# Designing a minibinder for a fungal metallo-endopeptidase

The target is a lysine-specific metallo-endopeptidase domain-containing protein from Agaricomycetes.

Target sequence: MFSSSLRATLVALCLSAISASATSELTLKVSGPEAATGVDNLRVKTTFINTGDETLHLLNDPRSSLTSTATDSFRITSSSGATPAFNGLKIKYSPSVAAKLNSSSITTVLTPGQSIDVEHDLSVAYNFTNSGEDLYDIEANNKFFLVNPDTLEVSEISAKQDASHQAKLTGTLSVARSSGLEKRASFVGCSSTEQSQINSAITAAQNYANSARDYLSSHTSSTTRYTTWFGTYTSSRHSTVLSHFTNIASQGYSGYTYDCTCTEEGVFAFVNLNQFGTIHLCPVFWEVSTTGTDSKGGTLIHESTHFTQLAGTDDHVYGQSGAQSLARSNPDQAIDNADSHEYFAENNPAQS

Starting minibinder: DDFDYMSDDDEQYLDSLYSQFLMYMGRMRRRRRSRLRPPPDRGSSREEMERRLRELEEELEELEEESDDDDDEPAKEALRRMIAKMREILERNR

Backbone model:
């Protein structure tokens, strides 16, 4: 009916339309056992497939299920609507600093059609005791960072959703051991130079926490400083953030244990929620100023808000730009975000 | 009870190394046979310490058999230090 030239025209138009579309696509699947007796048998796999036409340079973000780091990278819900307690690692990470390292160790490269698998032991990070024996839906966080290999600019990609994985959990519901602040060894593996830098950071963090608490106590209506980091003011959200800064200020920073032995590139610091009172200081921490933005003092603010005894914050976003965007789009998450608390406390550039 | 003499510093050091190991696992892609468990605390029996030590030694052996590039070395080093500390505690309480 139509000649070869007409079909070629239609094909050319279709190819032009396809070429004008975004072709980056990542697909994510969670798989694992359908039943586990004992939580230490609840091992799941995330499978990542480049389902697009462009090579993906994905950051090995320790918050993501692209790594097996024991972070909160899953959404786990029982058939009764309960969630297990997360007691793993909380991390201050900088995608932009990590990307600028320009190292093959900080990215995973997926060419079109390529896939990788990552295995996860959920028992190291999740305690199922309060959510109980049940059928669980297990999904992974679908947000990941891309690095442009030529410019080192960071962007975000959302993975296409796969079906959640379902697993029936019975038997032992936790293998984690919790510890508290029973011992005050101030430093682990710190040189005298590192101890001096930490002592300066302790002073800065204490001043930040006290100043933030005092600011929130004296400003009981919307301010530019508040809305920049926490979004639309409500007395309820204000009260929550004030309690967070009151708690971390009251706890103080001279009583923590500081570990200087972390070598994880792209990371400022981390804490283990099962080990209240220890802060692990990583390579980026030593490279930043005592005060400012993403500072040593600010890093201690960030990490201290993670402790469930104090503020129990999550890491919904990293960085000032992301934190400001979160404040505009989701104030309820902004008051639960560790970097949002840090940037409010650092107040750099200063706002009223 | 056998570890009445495990110091607070020993326990804190082991806990720190375990947290570091959990961080460094993110660099590893390979399947592991050993189950991850927290290190013993001051209330742990000698038998529990010895069992946990054997588990850590098995984990390290698996990682060393699969000899990879530098990505695995931080995790191996955390395990080596945990093993060395636990051996030290067992020897001084013999």
């Amino acid at each position: 009916m139509f000649s070869s030239s007409l079909r070629a025209t239609l094909v050319a138009l279709c190819l032009s339309a396809i070429s004008a579309s975004a072709t980056s696509e990542l697909t994510l699947k969670v798989s694992g056992p359908e039943a586990a007796t004992g939580v230490d048998n609840l091992r799941v796999k995330t499978t990542f497939i480049n389902t697009g036409d462009e090579t993906l340079h994905l950051l090995n973000d320790p918050r993501s299920s692209l790594t097996s780091t024991a972070t909160d990278s899953f959404r786990i819900t029982s058939s009764s609507g309960a969630t297990p307690a997360f007691n793993g690692l909380k991390i201050k990470y900088s995608p932009s600093v990590a990307a600028k390292l320009n190292s093959s160790s900080i990215t995973t490269v997926l060419t079109p059609g390529q896939s990788i698998d990552v295995e996860h032991d959920l028992s190291v990070a999740y305690n199922f005791t309060n959510s109980g024996e049940d059928l669980y839906d297990i999904e992974a966080n679908n947000k990941f960072f891309l690095v442009n290999p030529d410019t080192l600019e960071v962007s975000e990609i959302s993975a296409k959703q796969d079906a959640s994985h379902q697993a029936k959990l019975t038997g032992t519901l936790s293998v984690a051991r919790s510890s508290g602040l029973e011992k005050r060894a101030s430093f682990v593996g710190c040189s005298s130079t590192e101890q001096s830098q930490i002592n300066s950071a302790i002073t800065a963090a204490q001043n930040y926490a006290n100043s933030a608490r005092d600011y929130l106590s004296s400003h009981t209506s919307s301010t530019t400083r508040y809305t920049t980091w926490f979004g639309t003011y409500t007395s309820s959200r204000h009260s929550t953030v004030l309690s967070h800064f009151t708690n971390i200020a009251s706890q103080g920073y001279s009583g923590y244990t500081y570990d200087c032995t972390c070598t994880e590139e792209g990371v400022f610091a981390f804490v283990n929620l099962n080990q209240f009172g220890t802060i692990h200081l990583c390579p980026v921490f030593w490279e930043v100023s005592t005060t400012g933005t993403d500072s040593k003092g600010g890093t201690l603010i960030h990490e201290s808000t993670h402790f469930t005894q104090l503020a129990g914050t999550d890491d919904h976003v990293y960085g000032q730009s992301g934190a400001q965007s979160l404040a505009r789009s989701n104030p309820d998450q902004a008051i639960d975000n560790a970097d949002s608390h840090e940037y409010f406390a650092e107040n750099n550039p200063a706002q009223s | 009870d056998d570890f009445d003499y495990m110091s607070d510093d020993d326990e804190q050091y082991l806990d720190s190394l375990y947290s570091q190991f959990l961080m460094y696992m993110g660099r590893m892609r390979r399947r592991r046979r050993s189950r991850l468990r927290p290190p013993p605390d001051r209330g742990s029996s000698r038998e529990e310490m010895e069992r946990r030590l054997r588990e850590l030694e098995e984990e390290l052996e698996e990682l060393e058999e699969e000899s990879d590039d530098d990505d695995d070395e931080p995790a191996k080093e955390a395990l080596r230090r945990m093993i060395a500390k636990m051996r030290e505690i067992l020897e001084r309480n013999r």

Every structure here is computed, and every binding outcome is inferred from those structures rather than measured.

## The binder's loop near target Arg43

The first trial changes arginine 33 to alanine in the binder's loop, which is predicted to have no real effect on binding. Arg33 only grazes target Arg43, whereas Ala33 makes backbone hydrogen bonds to target Arg43 and Glu119 and rests against Glu119, His120 and Asp121. Nearby, binder Arg29, Arg32 and Arg35 give up contacts, so gains and losses may cancel. The starting design remains the running best.

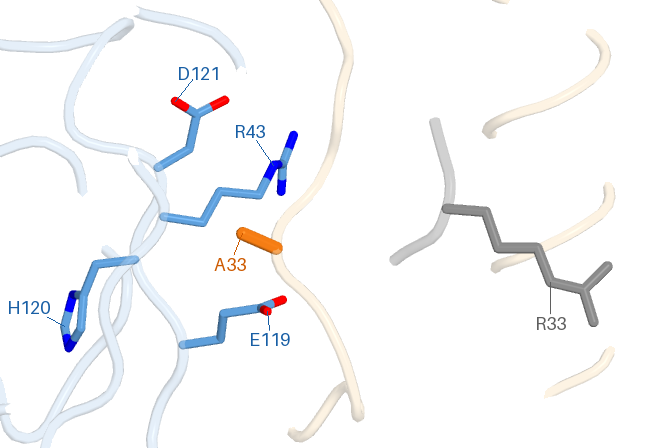
Arginine 33 (gray) to alanine (orange), with the old binder laid onto the new pose and target Arg43, Glu119, His120 and Asp121 in blue. The close-ups each come from a single predicted structure, whose polar contacts are dashed; the text counts only contacts that most of the models share.

## The first helix, along target Asp259 and Arg177

The serine 16 to asparagine variant is predicted to be a better binder than the running best. Ser16, on the binder's first helix, hydrogen bonds to target Asp259. The longer Asn16 lies against that aspartate and hydrogen bonds to target His280, suggesting that extra reach helps span these strand residues. The mutation is carried forward.

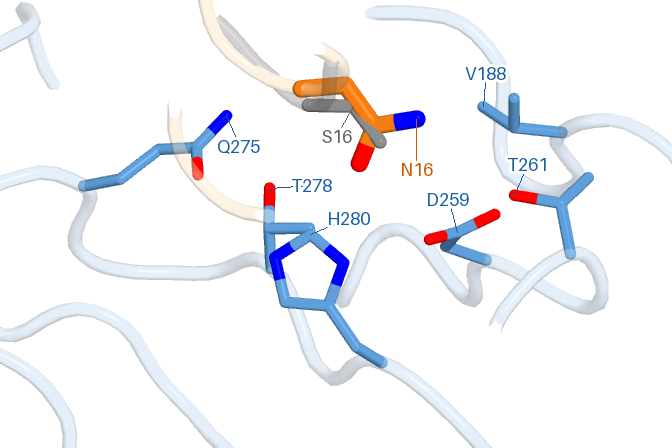
Serine 16 to asparagine, near target Asp259, Gln275 and His280.

With aspartate 15 to asparagine, the design is modelled as about as good a binder as the running best, which stays in place. Asn15 still leans on target Gln275, but the neutral amide loses the salt bridge to target Arg177. Binder Glu11 and Pro39 also lose their bonds to that arginine, so this polar network appears dispensable.

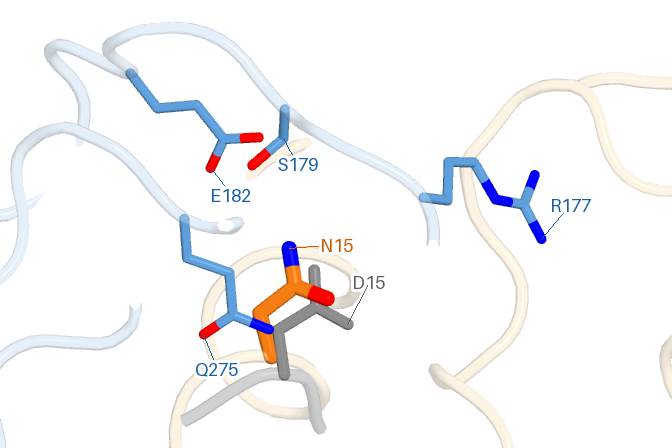
Aspartate 15 to asparagine, with target Arg177, Ser179, Glu182 and Gln275.

After mutation of glutamine 20 to phenylalanine, the binder is expected to hold the target less tightly. Gln20 hydrogen bonds to target Asp259 and Thr261, while Phe20 instead presses against Thr261 and Cys262. The rigid ring may fit too poorly to repay the lost bonds, and the mutation is dropped.

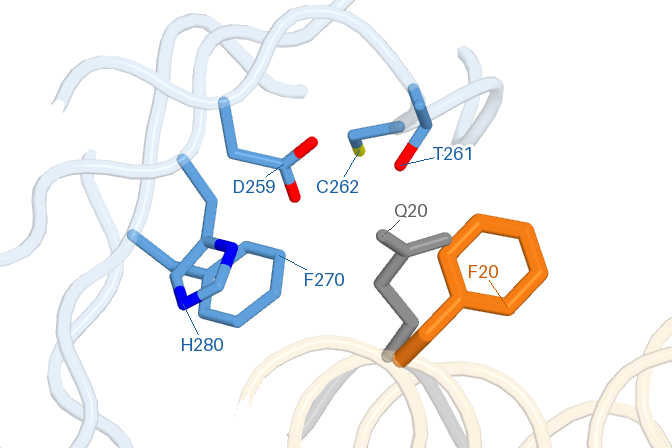
Glutamine 20 to phenylalanine, among target Asp259, Thr261, Cys262 and Phe270.

The computed effect of aspartate in place of asparagine 16, judged against the running best, is a reduction in binding. Asp16 hydrogen bonds to target Gln275 but gives up asparagine's contacts with target Asp259 and His280. Since the side chains are nearly the same size, repulsion from the negative Asp259 is a likely cause. Asn16 stays.

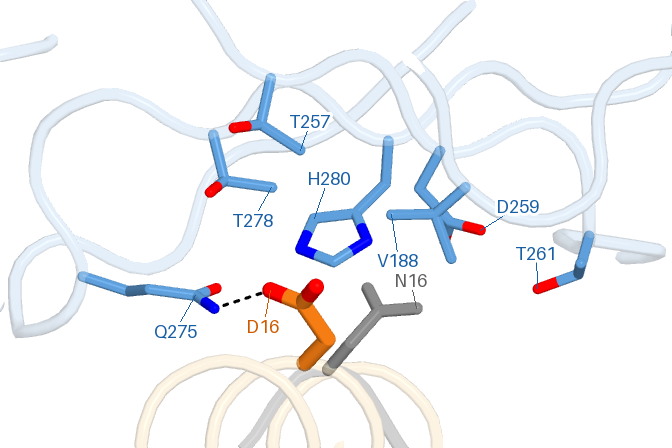
Asparagine 16 to aspartate, beside target Asp259, Gln275 and His280.

Changing glutamate 11 to arginine has no appreciable effect on predicted binding. A salt bridge to target Arg177 gives way to like charges side by side, and binder Arg27 loses its hydrogen bond to the backbone of target Thr263. New contacts from binder Met28 and Arg29 may compensate, or charge pairing at Arg177 may simply matter little. The running best keeps Glu11.

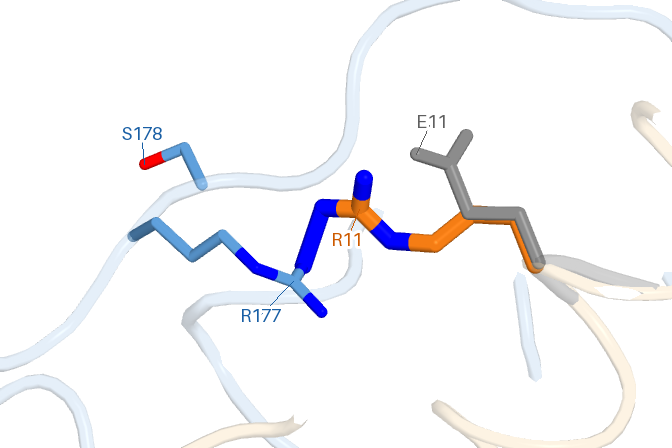
Glutamate 11 to arginine, next to target Arg177 and Ser178.

In the prediction, the aspartate 15 to proline variant looks like a far worse binder than the running best. Pro15 still touches target Gln275 and loses the salt bridge to Arg177, but asparagine does the same without penalty. The likelier cause is the backbone: proline lacks the amide hydrogen that a helix needs and may distort this one. The mutation is discarded.

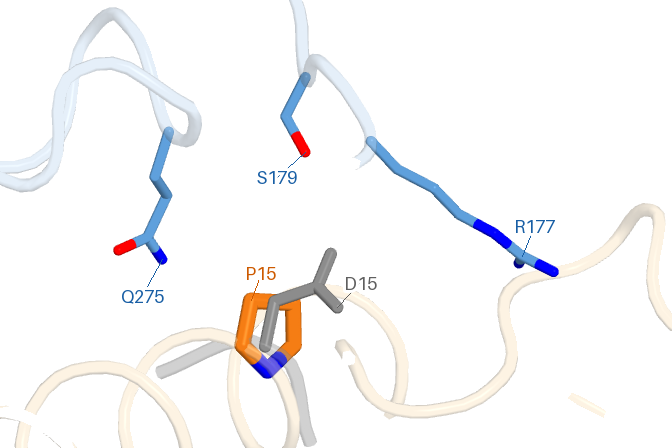
Aspartate 15 to proline, with target Arg177, Ser179 and Gln275.

## The loop beside target Asp40 and Arg43

The arginine 37 to methionine variant is predicted to bind the target about as well as the running best. Binder Arg37 forms a salt bridge with target Asp40, while Met37 finds no lasting partner. Salt bridges on flexible loops often contribute little because water competes for both charges, which may apply here. Arg37 is retained.

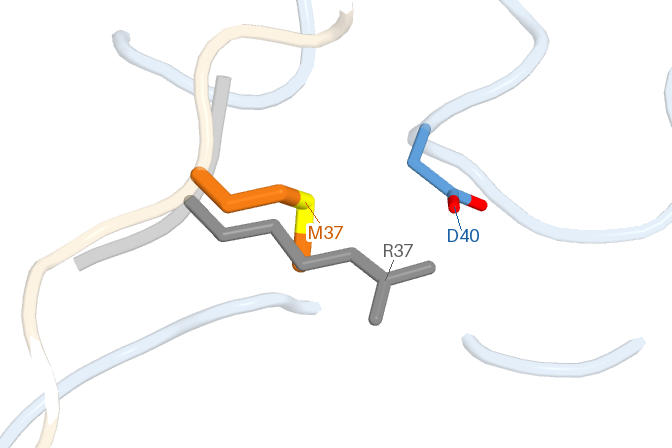
Arginine 37 to methionine, with target Asp40.

Following mutation of serine 34 to tyrosine, the binder is expected to bind about as tightly as the running best. Either residue makes a backbone hydrogen bond to target Arg43, and the ring adds no contact, so the side chain seems unimportant. The mutation is not kept.

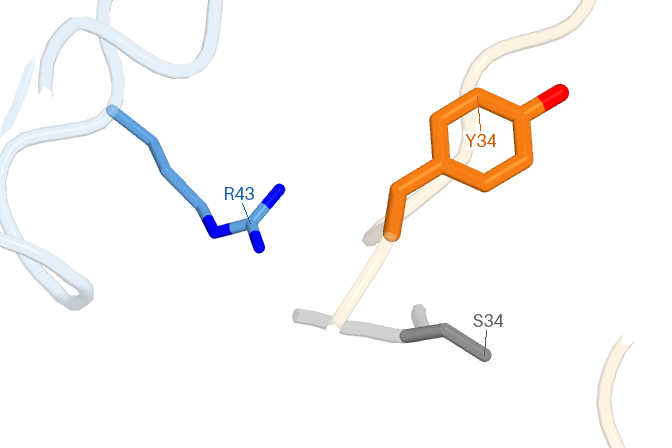
Serine 34 to tyrosine, with target Arg43.

## The first helix, along target Phe270, His280 and Glu264

The predicted effect of glutamine 20 to leucine, relative to the running best, is an improvement in binding. Leu20 trades glutamine's hydrogen bonds to target Asp259 and Thr261 for hydrophobic packing against Cys262 and Phe270. Smaller than phenylalanine and branched, leucine probably settles into this patch where the ring cannot. Binder Gly26 also gains a backbone hydrogen bond to target Thr69. Leu20 joins Asn16 in the running best.

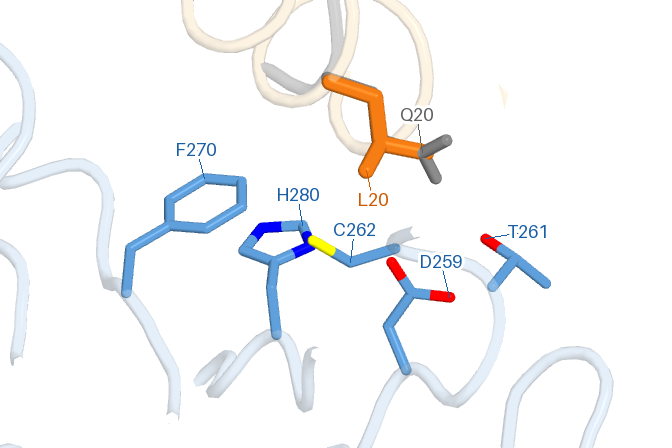
Glutamine 20 to leucine, among target Asp259, Thr261, Cys262 and Phe270.

Mutating leucine 20 to alanine weakens predicted binding. The methyl group no longer reaches target Cys262 and only brushes Phe270, and binder Gly26 loses its new hydrogen bond. This supports the idea that the patch needs a side chain large enough to fill it, and Leu20 stays.

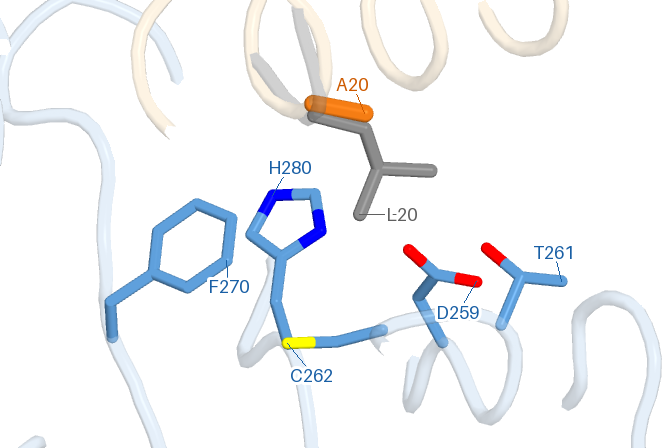
Leucine 20 to alanine, near target Cys262, Phe270 and His280.

As modelled, the asparagine 16 to leucine variant looks like neither a better nor a worse binder than the running best. In that design Asn16 simply rests on target His280, while Leu16 contacts target Val188, Asp259 and His280. Together with serine and aspartate, this suggests that moderate size and a lack of negative charge matter more here than hydrogen bonding. Asn16 is retained.

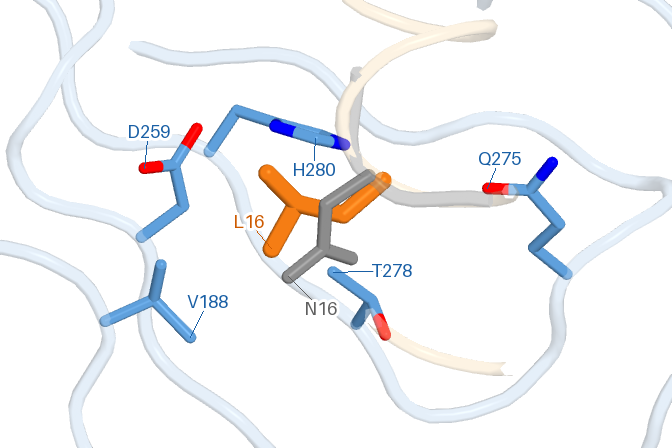
Asparagine 16 to leucine, near target Val188, Asp259 and His280.

With arginine 27 to alanine, the design is computed to be a worse binder than the running best. Arg27, at the end of the binder's helix, lies along target Glu264, which Ala27 hardly reaches. Both length and positive charge plausibly suit that glutamate, though this trial cannot separate them. Arg27 stays.

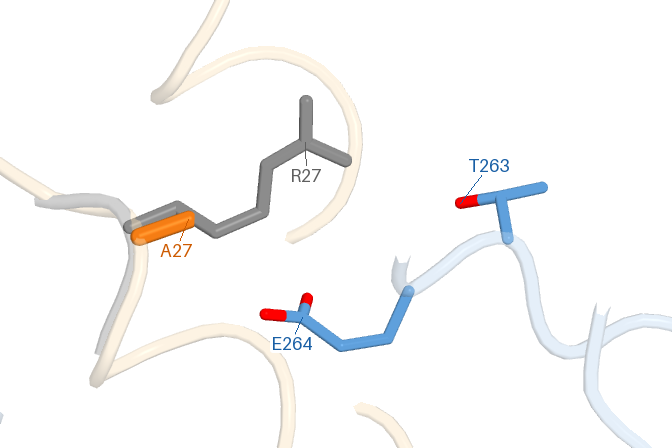
Arginine 27 to alanine, with target Thr263 and Glu264.

## The loop near target Arg43 and Asp121

After mutation of arginine 33 to isoleucine, the binder is expected to hold the target about as tightly as the running best. Arg33 only skims target Arg43, and Ile33 has similarly faint contact with Arg43 and Asp121. As with alanine, there seems little to gain or lose here, and the mutation is left out.

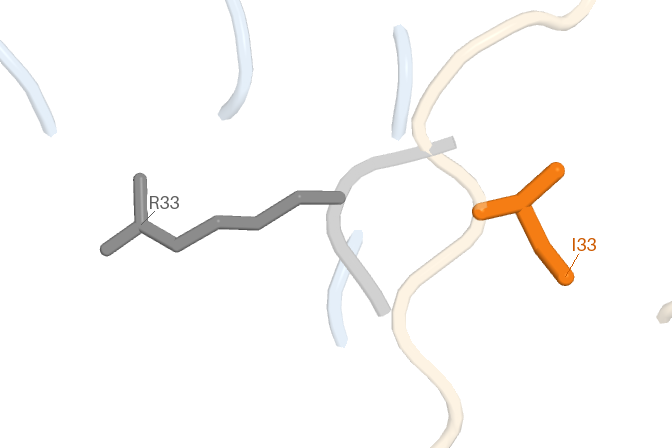
Arginine 33 to isoleucine, with the old binder laid onto the new pose.

## The whole interface

The best design overall carries serine 16 to asparagine and glutamine 20 to leucine. It is predicted to bind far better than the starting design, and its interface is modelled with confidence.

Final sequence: DDFDYMSDDDEQYLDNLYSLFLMYMGRMRRRRRSRLRPPPDRGSSREEMERRLRELEEELEELEEESDDDDDEPAKEALRRMIAKMREILERNR

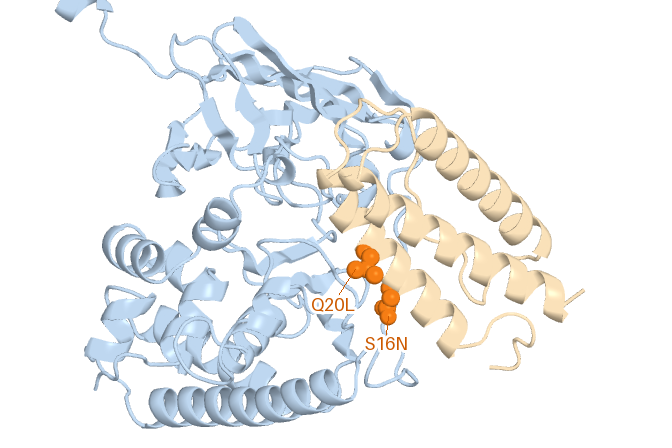
The final complex, with the target pale blue, the binder pale orange and the side chains that differ from the start as orange spheres.

Against this target, the predictions favor an unbroken first helix, with binder positions 16, 20 and 27 carrying much of the tested interface. Position 16 prefers a neutral, medium-sized side chain, asparagine or leucine, against target His280. Position 20 prefers a medium-sized aliphatic one, leucine, on target Cys262 and Phe270. Position 27 prefers the long, positive arginine beside target Glu264. Binder Gln12, Ser19 and Tyr24 add hydrogen bonds, and Leu22 and Met23 add hydrophobic packing, though no trial tests their importance.

The predictions disfavor proline at binder position 15, a negative charge at 16, phenylalanine or alanine at 20, and a shortened side chain at 27. They are largely indifferent to salt bridges from the helix to target Arg177, and to the mutations tried at binder loop positions 33, 34 and 37.